Engineer: The target is a UspA domain-containing protein from Actinomycetes: MTVVLAYAPGELGTAATRAAARAAVLLGTGVVVVNTTRGDRLVDPRWADHDQLVEVGTILEEAGVEHEVRHLQSSALPAEVVLGVAAEVDADLVVVGVRHRTPVGKLVLGSTAQQILLGAACPVLAVKPPAR

The starting nanobody is: QLQLVESGGGLVQAGGSMRLSCAASGSSIDNGVGWHRQAPGKQRELVAAILGEATGYDDSVKGRFTISRDNTKNTVYLQMNSLKVEDTAVYYCARLVLDDDDLQVYWGQGTQVTVSS

Here is the predicted structure of the unmutated complex.
């Protein structure tokens, strides 16, 4: 069993990392962290720096969860990269952060999260940031 | 708080069968359920888990053990057939409970399963 985390830096990415750690504990498995950019942009805020990846690793290690990081530049869309890794490792769960919400509390899915939900061959855990 | 109570353990001869149950007290929405076991002097290990509609088993129990759940009774089951002495352990149920602010794994107190030769 393997958990794939679709990671991007920020509060949402931290929440998704914690959720992935907890799911991995339940499933008795490790986490493959996927962070990707298309490389055709001058600046991509979804591309993690070294300190951000260290923070992810610290969260997983403190939970006792083994992990590896796939830090990938690709011409493919981010969802395609995540789904490709999920297929490669025969993932049992994909964890992805989702943005919320309208004034009525509906979840608003970004295109990457929507594409992962539609394309995944396994369950997807959609994680929202904690309420503040 | 969510409390999990395992039942159904005990002594059984090798080749026998046993069903474990894990009932939850209180209201919860869970995203995953599982059974783990810990033999004396060993680390706790996965036995079986359900996540959404997917079900997974450790290789050592495939074909012999079946995890299931009854959401109307908020209960998770582990059917254990063709038991071996190596299956002797304390069996713990676990639940992954999703809350807007707090995703947690909750564990039961454990139930002893002893398989005699």
């Amino acid at each position: 069993m393997t958990v794939v985390l679709a990671y991007a830096p920020g509060e949402l990415g931290t929440a998704a990392t914690r959720a992935a750690a907890r799911a991995a504990v339940l499933l008795g498995t490790g986490v493959v962290v996927v962070n990707t950019t298309r490389g055709d942009r001058l600046v991509d805020p979804r591309w993690a720096d070294h300190d951000q990846l260290v923070e992810v690793g610290t969260i997983l290690e403190e939970a006792g969860v083994e992990h590896e990081v796939r830090h990938l530049q690709s011409s493919a869309l981010p969802a395609e990269v995540v789904l490709g890794v999920a297929a490669e490792v025969d993932a049992d769960l994909v964890v992805v952060g989702v943005r919320h919400r309208t004034p009525v509390g509906k979840l608003v899915l970004g295109s990457t999260a929507q594409q992962i939900l539609l394309g995944a061959a396994c369950p997807v855990l959609a994680v929202k940031p904690p309420a503040r | 708080q969510l409390q999990l109570v395992e039942s159904g353990g005990g002594l059984v001869q090798a080749g026998g069968s046993m069903r474990l149950s894990c009932a939850a007290s209180g209201s919860s929405i869970d995203n995953g359920v599982g059974w783990h076991r810990q033999a004396p002097g060993k680390q706790r290990e996965l036995v079986a888990a359900i996540l959404g509609e997917a079900t997974g088993y450790d290789d050592s129990v495939k074909g012999r053990f079946t995890i299931s759940r009854d959401n109307t009774k908020n209960t998770v089951y582990l059917q254990m057939n063709s038991l071996k002495v190596e299956d002797t352990a304390v069996y713990y149920c676990a639940r992954l409970v999703l809350d807007d602010d707090d995703l947690q794994v909750y564990w039961g107190q454990g139930t002893q399963v002893t398989v005699s030769s």

Analyst: All the structures and binding effects discussed here are computed predictions, not measurements.

Engineer: Numbering sequentially along each chain, the first round changes nanobody Ala54 to Met and Gly56 to Phe in CDR2. What happens?

Analyst: Ala54 only grazes target Pro123, and Gly56 target Met1. Predicted binding is improved, making this variant the incumbent, the design to build on. Met54 rests against target Pro123 and Phe56 against Leu27. Binder Leu46 gains target Met1, while binder Leu51 loses Leu27. Covering more nonpolar surface probably helps, though neither substitution is isolated.

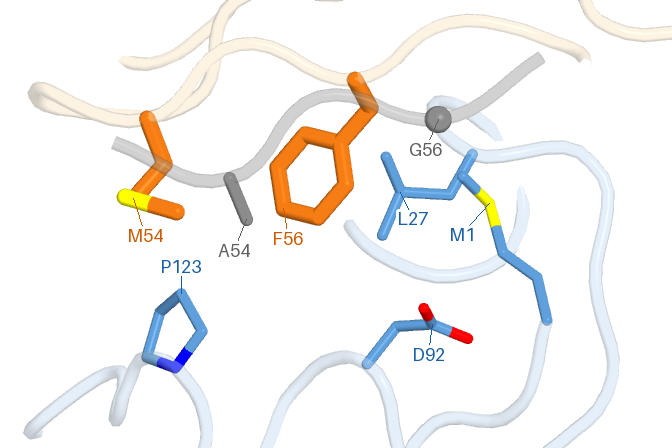
Gly56 to Phe and Ala54 to Met near target Leu27 and Pro123, with old side chains gray, new ones orange and target residues blue. These views use one predicted model apiece and draw its polar contacts as dashes; a bond that most other predictions lack is treated as absent in the text.

Engineer: What about Leu51 to Lys with Phe56 to Ile, both in CDR2?

Analyst: Leu51 now lies against target Leu26, and Phe56 against Leu27. The variant scores far below the incumbent, with no reliable binding arrangement predicted. A charge in a nonpolar patch is a plausible cause, as is losing the aromatic ring.

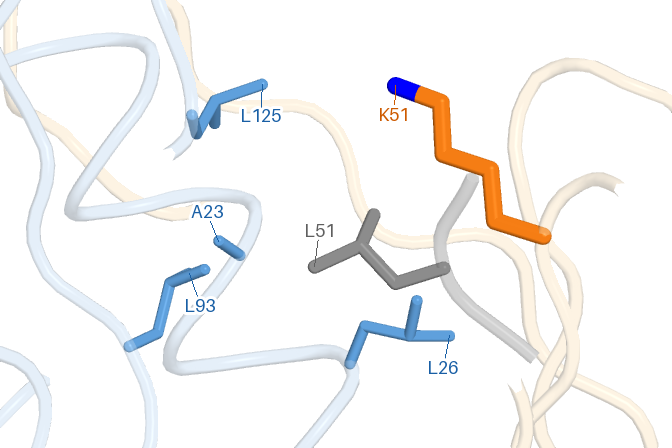
Leu51 to Lys, overlaid on the earlier pose near target Leu26 and Leu93.

Engineer: And Val33 to Ala in CDR1, with Leu51 to Gly?

Analyst: Both original residues meet target Leu26, Val33 only lightly. Predicted binding is sharply reduced, and the complex cannot be modelled with confidence. Glycine removes the leucine's packing surface and may loosen CDR2.

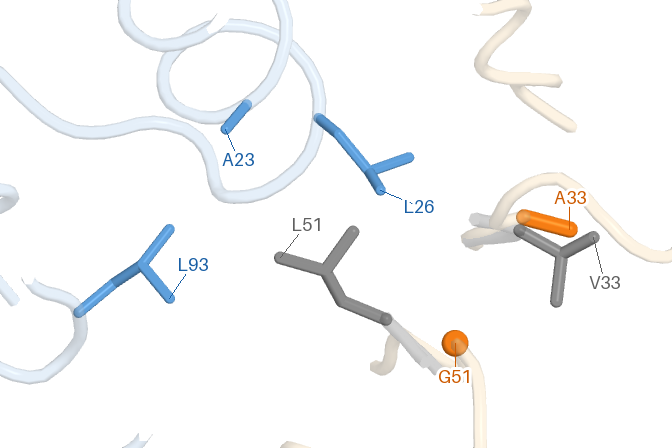
Leu51 to Gly and Val33 to Ala, overlaid on the earlier pose near target Ala23, Leu26 and Leu93.

Engineer: How does Phe56 to Thr fare with Val105 to Ala in CDR3?

Analyst: Phe56 covers target Leu27, and Val105 covers target Val25. This pair scores far below the incumbent and has no dependable placement. Shrinking both side chains probably gives up too much hydrophobic contact.

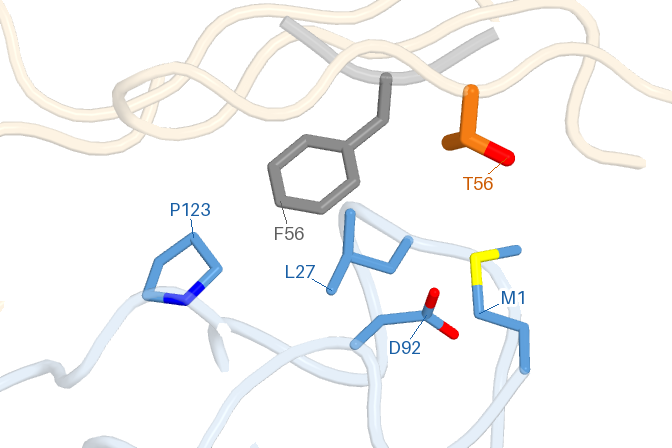
Phe56 to Thr beside target Leu27 and Asp92.

Engineer: What comes of Val33 to Ala with Met54 to Ala?

Analyst: Val33 brushes target Leu26, while Met54 leans on target Pro123. Predicted binding is improved, and this becomes the incumbent, retaining Phe56. The alanines preserve those contacts, and binder Gln104 gains a hydrogen bond to target Arg22, which may contribute. Methionine's length appears unnecessary, and the previous loss involving Ala33 now points toward Gly51.

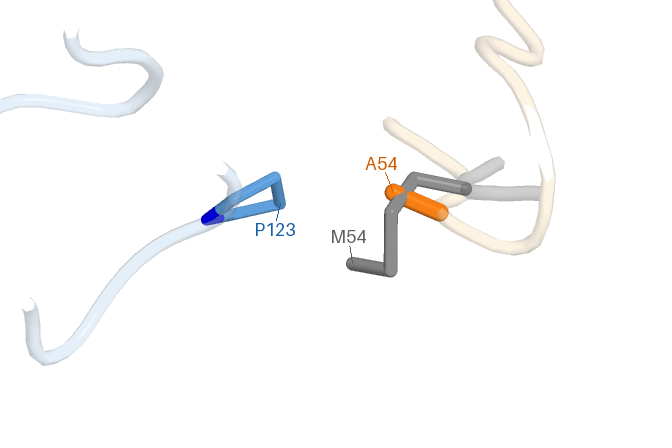
Met54 to Ala beside target Pro123.

Engineer: Suppose the substitutions are Ala54 to Trp and Phe56 to Lys?

Analyst: Ala54 contacts target Pro123, and Phe56 now spans target Leu27 and Asp92. Predicted binding is essentially unchanged, so the incumbent stays. Trp54 reaches Asp92 and Pro123, while Lys56 touches target Met1 and forms a salt bridge with Asp92. These gains may offset the lost Leu27 contact.

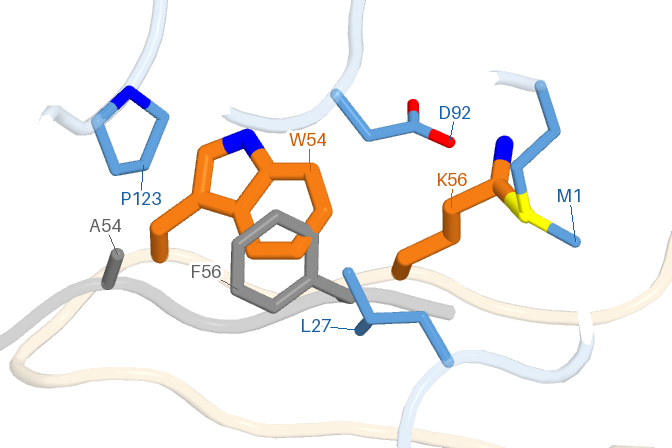
Phe56 to Lys and Ala54 to Trp among target Met1, Leu27, Asp92 and Pro123.

Engineer: In CDR3, what do Asp101 to Val and Leu103 to Tyr do?

Analyst: Asp101 sits against target Pro130 and hydrogen-bonds to the backbone of Ala131. Leu103 contacts target Ala19, and its backbone hydrogen-bonds to Arg22. The variant scores about level with the incumbent and is not kept. Val101 has no lasting contact, while Tyr103 keeps the backbone bond and lies along Arg22. Either Asp101 contributes little or the tyrosine compensates.

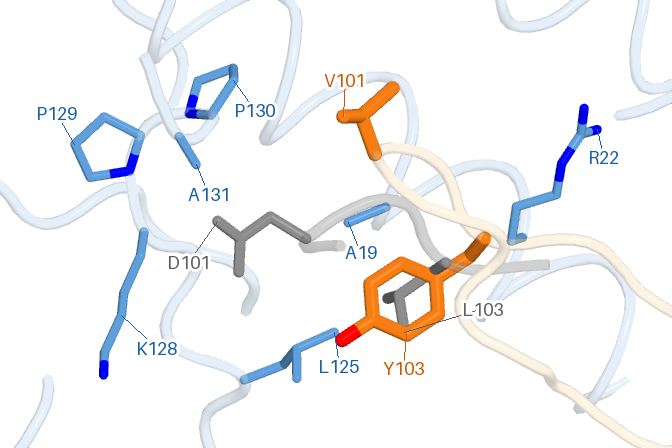
Leu103 to Tyr and Asp101 to Val near target Ala19, Arg22, Pro130 and Ala131.

Engineer: What follows from Leu51 to Arg and Val105 to Trp?

Analyst: Leu51 nestles against target Leu26 and Leu93, and Val105 against target Arg22 and Val25. Predicted binding is greatly reduced, with no convincing complex. Arginine would bring charge among leucines, and tryptophan may crowd the target helix, so either could be responsible.

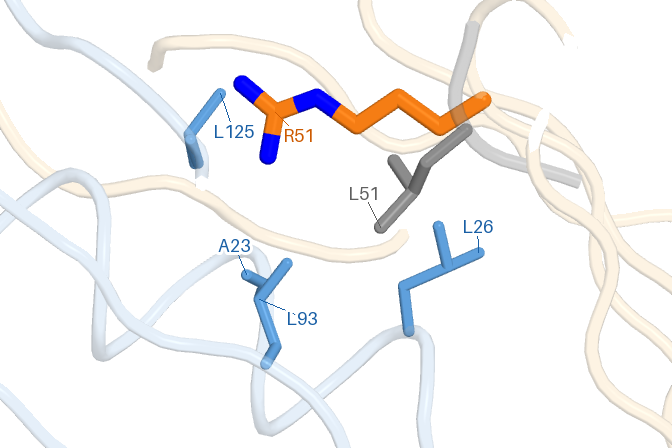
Leu51 to Arg, overlaid on the earlier pose near target Leu26 and Leu93.

Engineer: And Leu96 to Tyr with Leu103 to Tyr, both in CDR3?

Analyst: Leu96 touches target Arg22 and Leu26, while Leu103 meets Ala19 and Arg22. The result scores far below the incumbent, and its placement is uncertain. Since Tyr103 is tolerated alongside Val101, suspicion falls on Tyr96, whose larger ring may not fit against the helix.

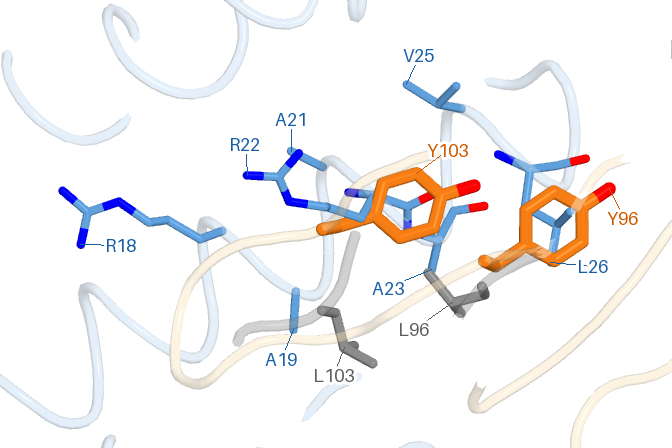
Leu103 to Tyr and Leu96 to Tyr, overlaid on the earlier pose near target Ala19, Arg22 and Leu26.

Engineer: How about Asn31 to Tyr in CDR1 and Asp102 to Ser in CDR3?

Analyst: Asn31 has no consistent target contact, and Asp102 only skims target Arg22. This round leaves predicted binding about unchanged and the incumbent in place. Neither new residue engages the target steadily. Although Asp102 forms a salt bridge with Arg22 in the starting design, it seems dispensable here.

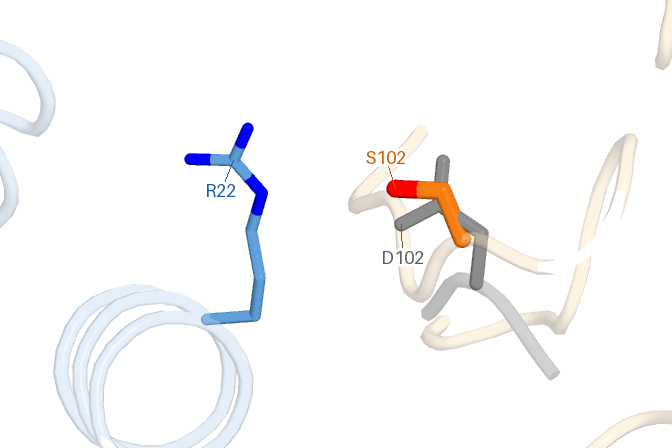
Asp102 to Ser beside target Arg22.

Engineer: What is the effect of Gly34 to Asp in CDR1 with Leu103 to Glu?

Analyst: Gly34 just reaches target Leu26, and Leu103 engages Ala19 and Arg22. Predicted binding is heavily reduced, leaving no trustworthy structure to inspect. Aspartate may place a charge against Leu26, while glutamate may suit the nonpolar Ala19 contact poorly despite the nearby arginine.

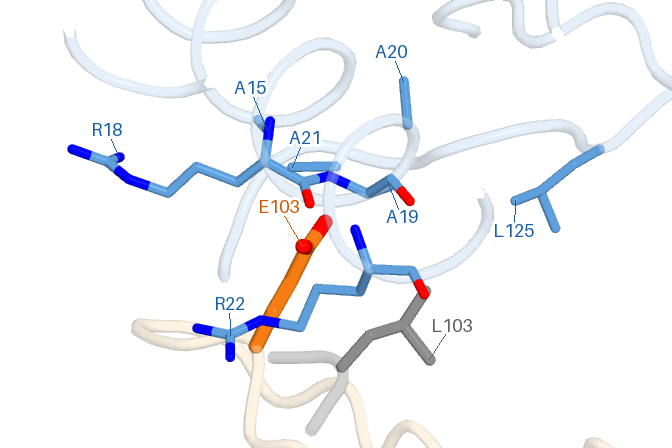
Leu103 to Glu, overlaid on the earlier pose near target Arg18, Ala19 and Arg22.

Engineer: Where do Leu51 to Phe and Leu103 to Asp land?

Analyst: Leu51 contacts target Leu26 and Leu93, and Leu103 target Ala19 and Arg22. The variant scores below the incumbent. Phe51 meets target Ala23, Leu26 and Leu27 but not Leu93, and Asp103 retains only the backbone bond. Binder Leu98 picks up Ala19, while binder Gln104 loses its bond to Arg22. The new packing apparently fails to repay those losses.

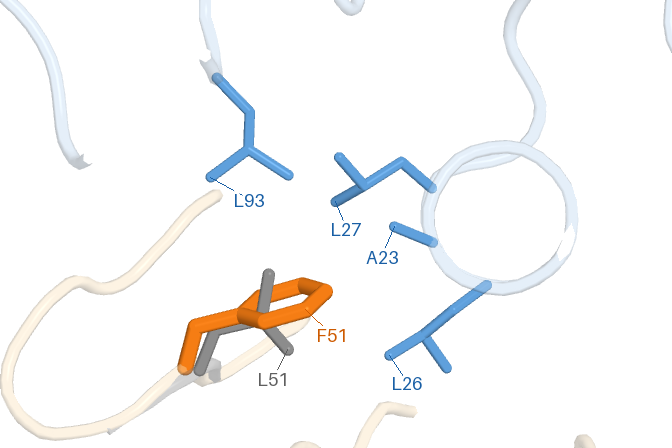
Leu51 to Phe among target Ala23, Leu26, Leu27 and Leu93.

Engineer: What about the CDR3 neighbours, Leu103 to Phe and Gln104 to Phe?

Analyst: Both original residues hydrogen-bond to target Arg22, and Leu103 also covers Ala19. Here predicted binding is reduced. Phe103 rests on Arg22 without the backbone bond, and Phe104 finds no stable partner. Losing these hydrogen bonds is the likely cost.

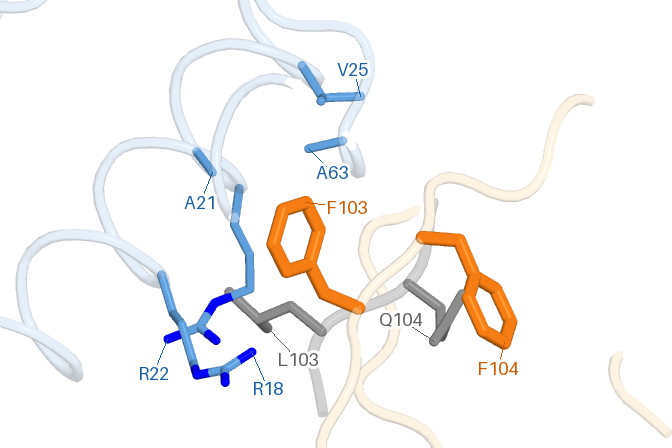
Leu103 to Phe and Gln104 to Phe near target Arg18, Arg22 and Val25, with the old binder overlaid on the new pose.

Engineer: And Phe56 to Leu with Gln104 to Asp?

Analyst: Phe56 lies across target Leu27 and Asp92, and Gln104 bonds to target Arg22. This combination scores below the incumbent. Asp104 makes a salt bridge with Arg22, but Leu56 holds only Asp92. The lost Leu27 contact may outweigh the bridge, since pairing charges also means stripping water from them.

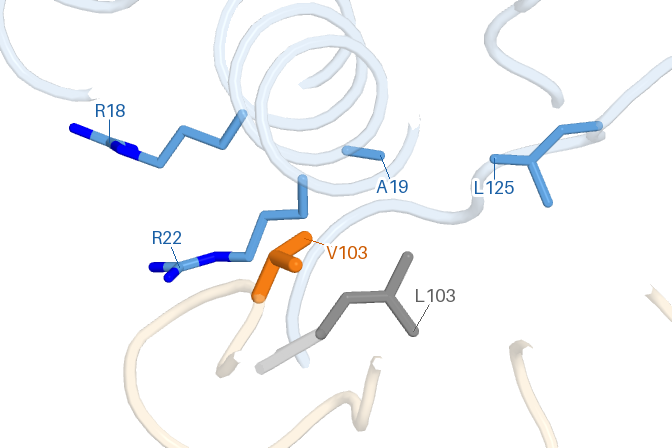
Leu103 to Val, overlaid on the earlier pose near target Ala19 and Arg22, belongs to the Gly34 to Tyr pairing.



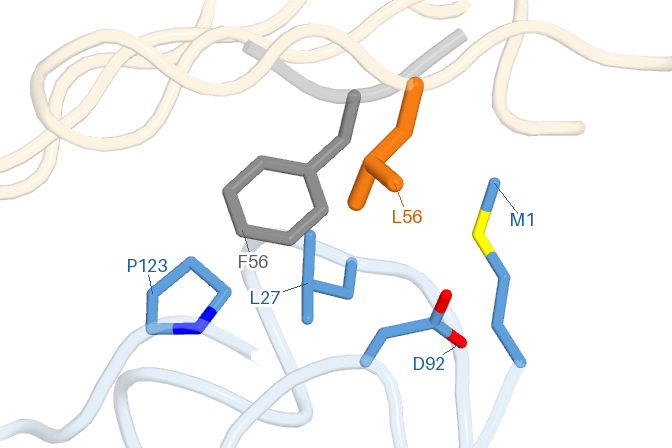
Phe56 to Leu beside target Leu27 and Asp92.

Engineer: The round just before that one pairs Gly34 to Tyr with Leu103 to Val. How does it compare with the same incumbent?

Analyst: Gly34 lightly touches target Leu26, while Leu103 meets Ala19 and Arg22. Predicted binding is severely reduced, and no clear pose emerges. There may be little room for a side chain at position 34, consistent with the aspartate result, though the shorter valine could also contribute.

Engineer: What happens with Ala54 to Gly and Leu103 to Phe?

Analyst: Ala54 sits on target Pro123, and Leu103 engages target Ala19 and Arg22. The pair scores below the incumbent. Phe103 contacts Ala19 and Arg22 and keeps the backbone bond, but Gly54 hardly reaches Pro123, and binder Gln104 loses its hydrogen bond. Either loss could explain the decline.

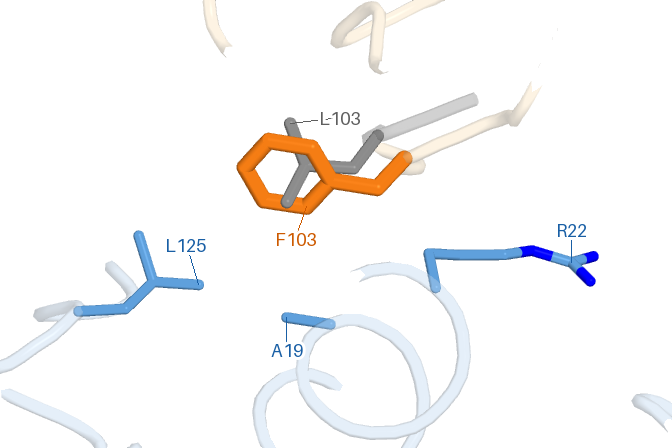
Leu103 to Phe near target Ala19, Arg22 and Leu125.

Engineer: And Gly34 to Tyr with Leu51 to Phe?

Analyst: Gly34 grazes target Leu26, which Leu51 contacts along with target Leu93. Predicted binding is strongly reduced, without a credible complex. Phe51 still permits a pose when paired with Asp103, so crowding by Tyr34 seems the likelier cause.

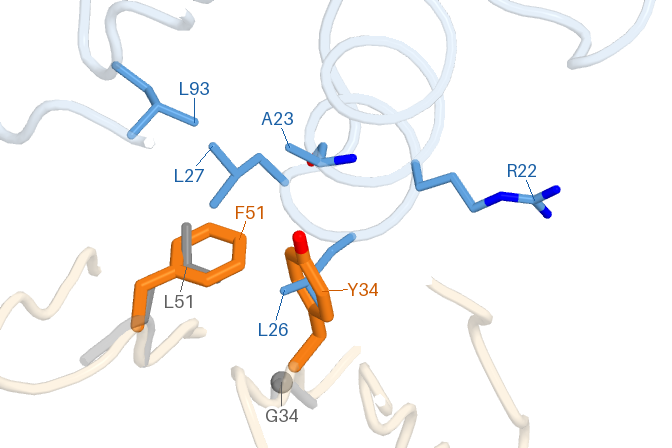
Leu51 to Phe and Gly34 to Tyr, overlaid on the earlier pose near target Leu26, Leu27 and Leu93.

Engineer: Which design is best overall?

Analyst: The incumbent from the fifth round, which differs from the start by Val33 to Ala and Gly56 to Phe. It scores far above the start, with moderate confidence in its predicted interface. Its sequence is: QLQLVESGGGLVQAGGSMRLSCAASGSSIDNGAGWHRQAPGKQRELVAAILGEATFYDDSVKGRFTISRDNTKNTVYLQMNSLKVEDTAVYYCARLVLDDDDLQVYWGQGTQVTVSS

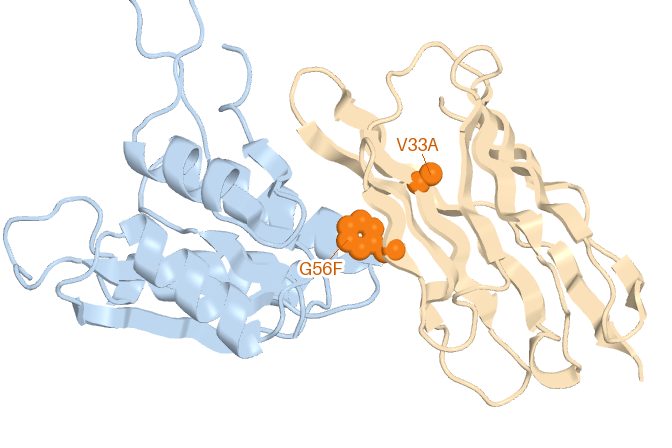
The final complex, with the target pale blue, the binder pale orange and the changed side chains, Ala33 and Phe56, as orange spheres.

Engineer: What does this target want from a binder?

Analyst: The predictions favor hydrophobic cover over the target helix from Ala19 to Leu27 and neighbouring Leu93, supplied by binder Leu46, Leu51, Leu96, Leu103 and Val105. Binder Phe56 adds an aromatic face against target Leu27 and Asp92, while alanine suffices at 33 and 54. Hydrogen bonds complete the fit, from framework His36 to the backbone of target Leu26, and from binder Gln104 and the Leu103 backbone to target Arg22. Binder positions 31, 101 and 102 look more forgiving.

Because the substitutions come in pairs, individual blame is tentative. Still, the predictions argue against charge or glycine at binder position 51, bulk or charge at 34, tyrosine at 96, acids at 103, large size changes at 105, and giving up the hydrogen bonds to target Arg22.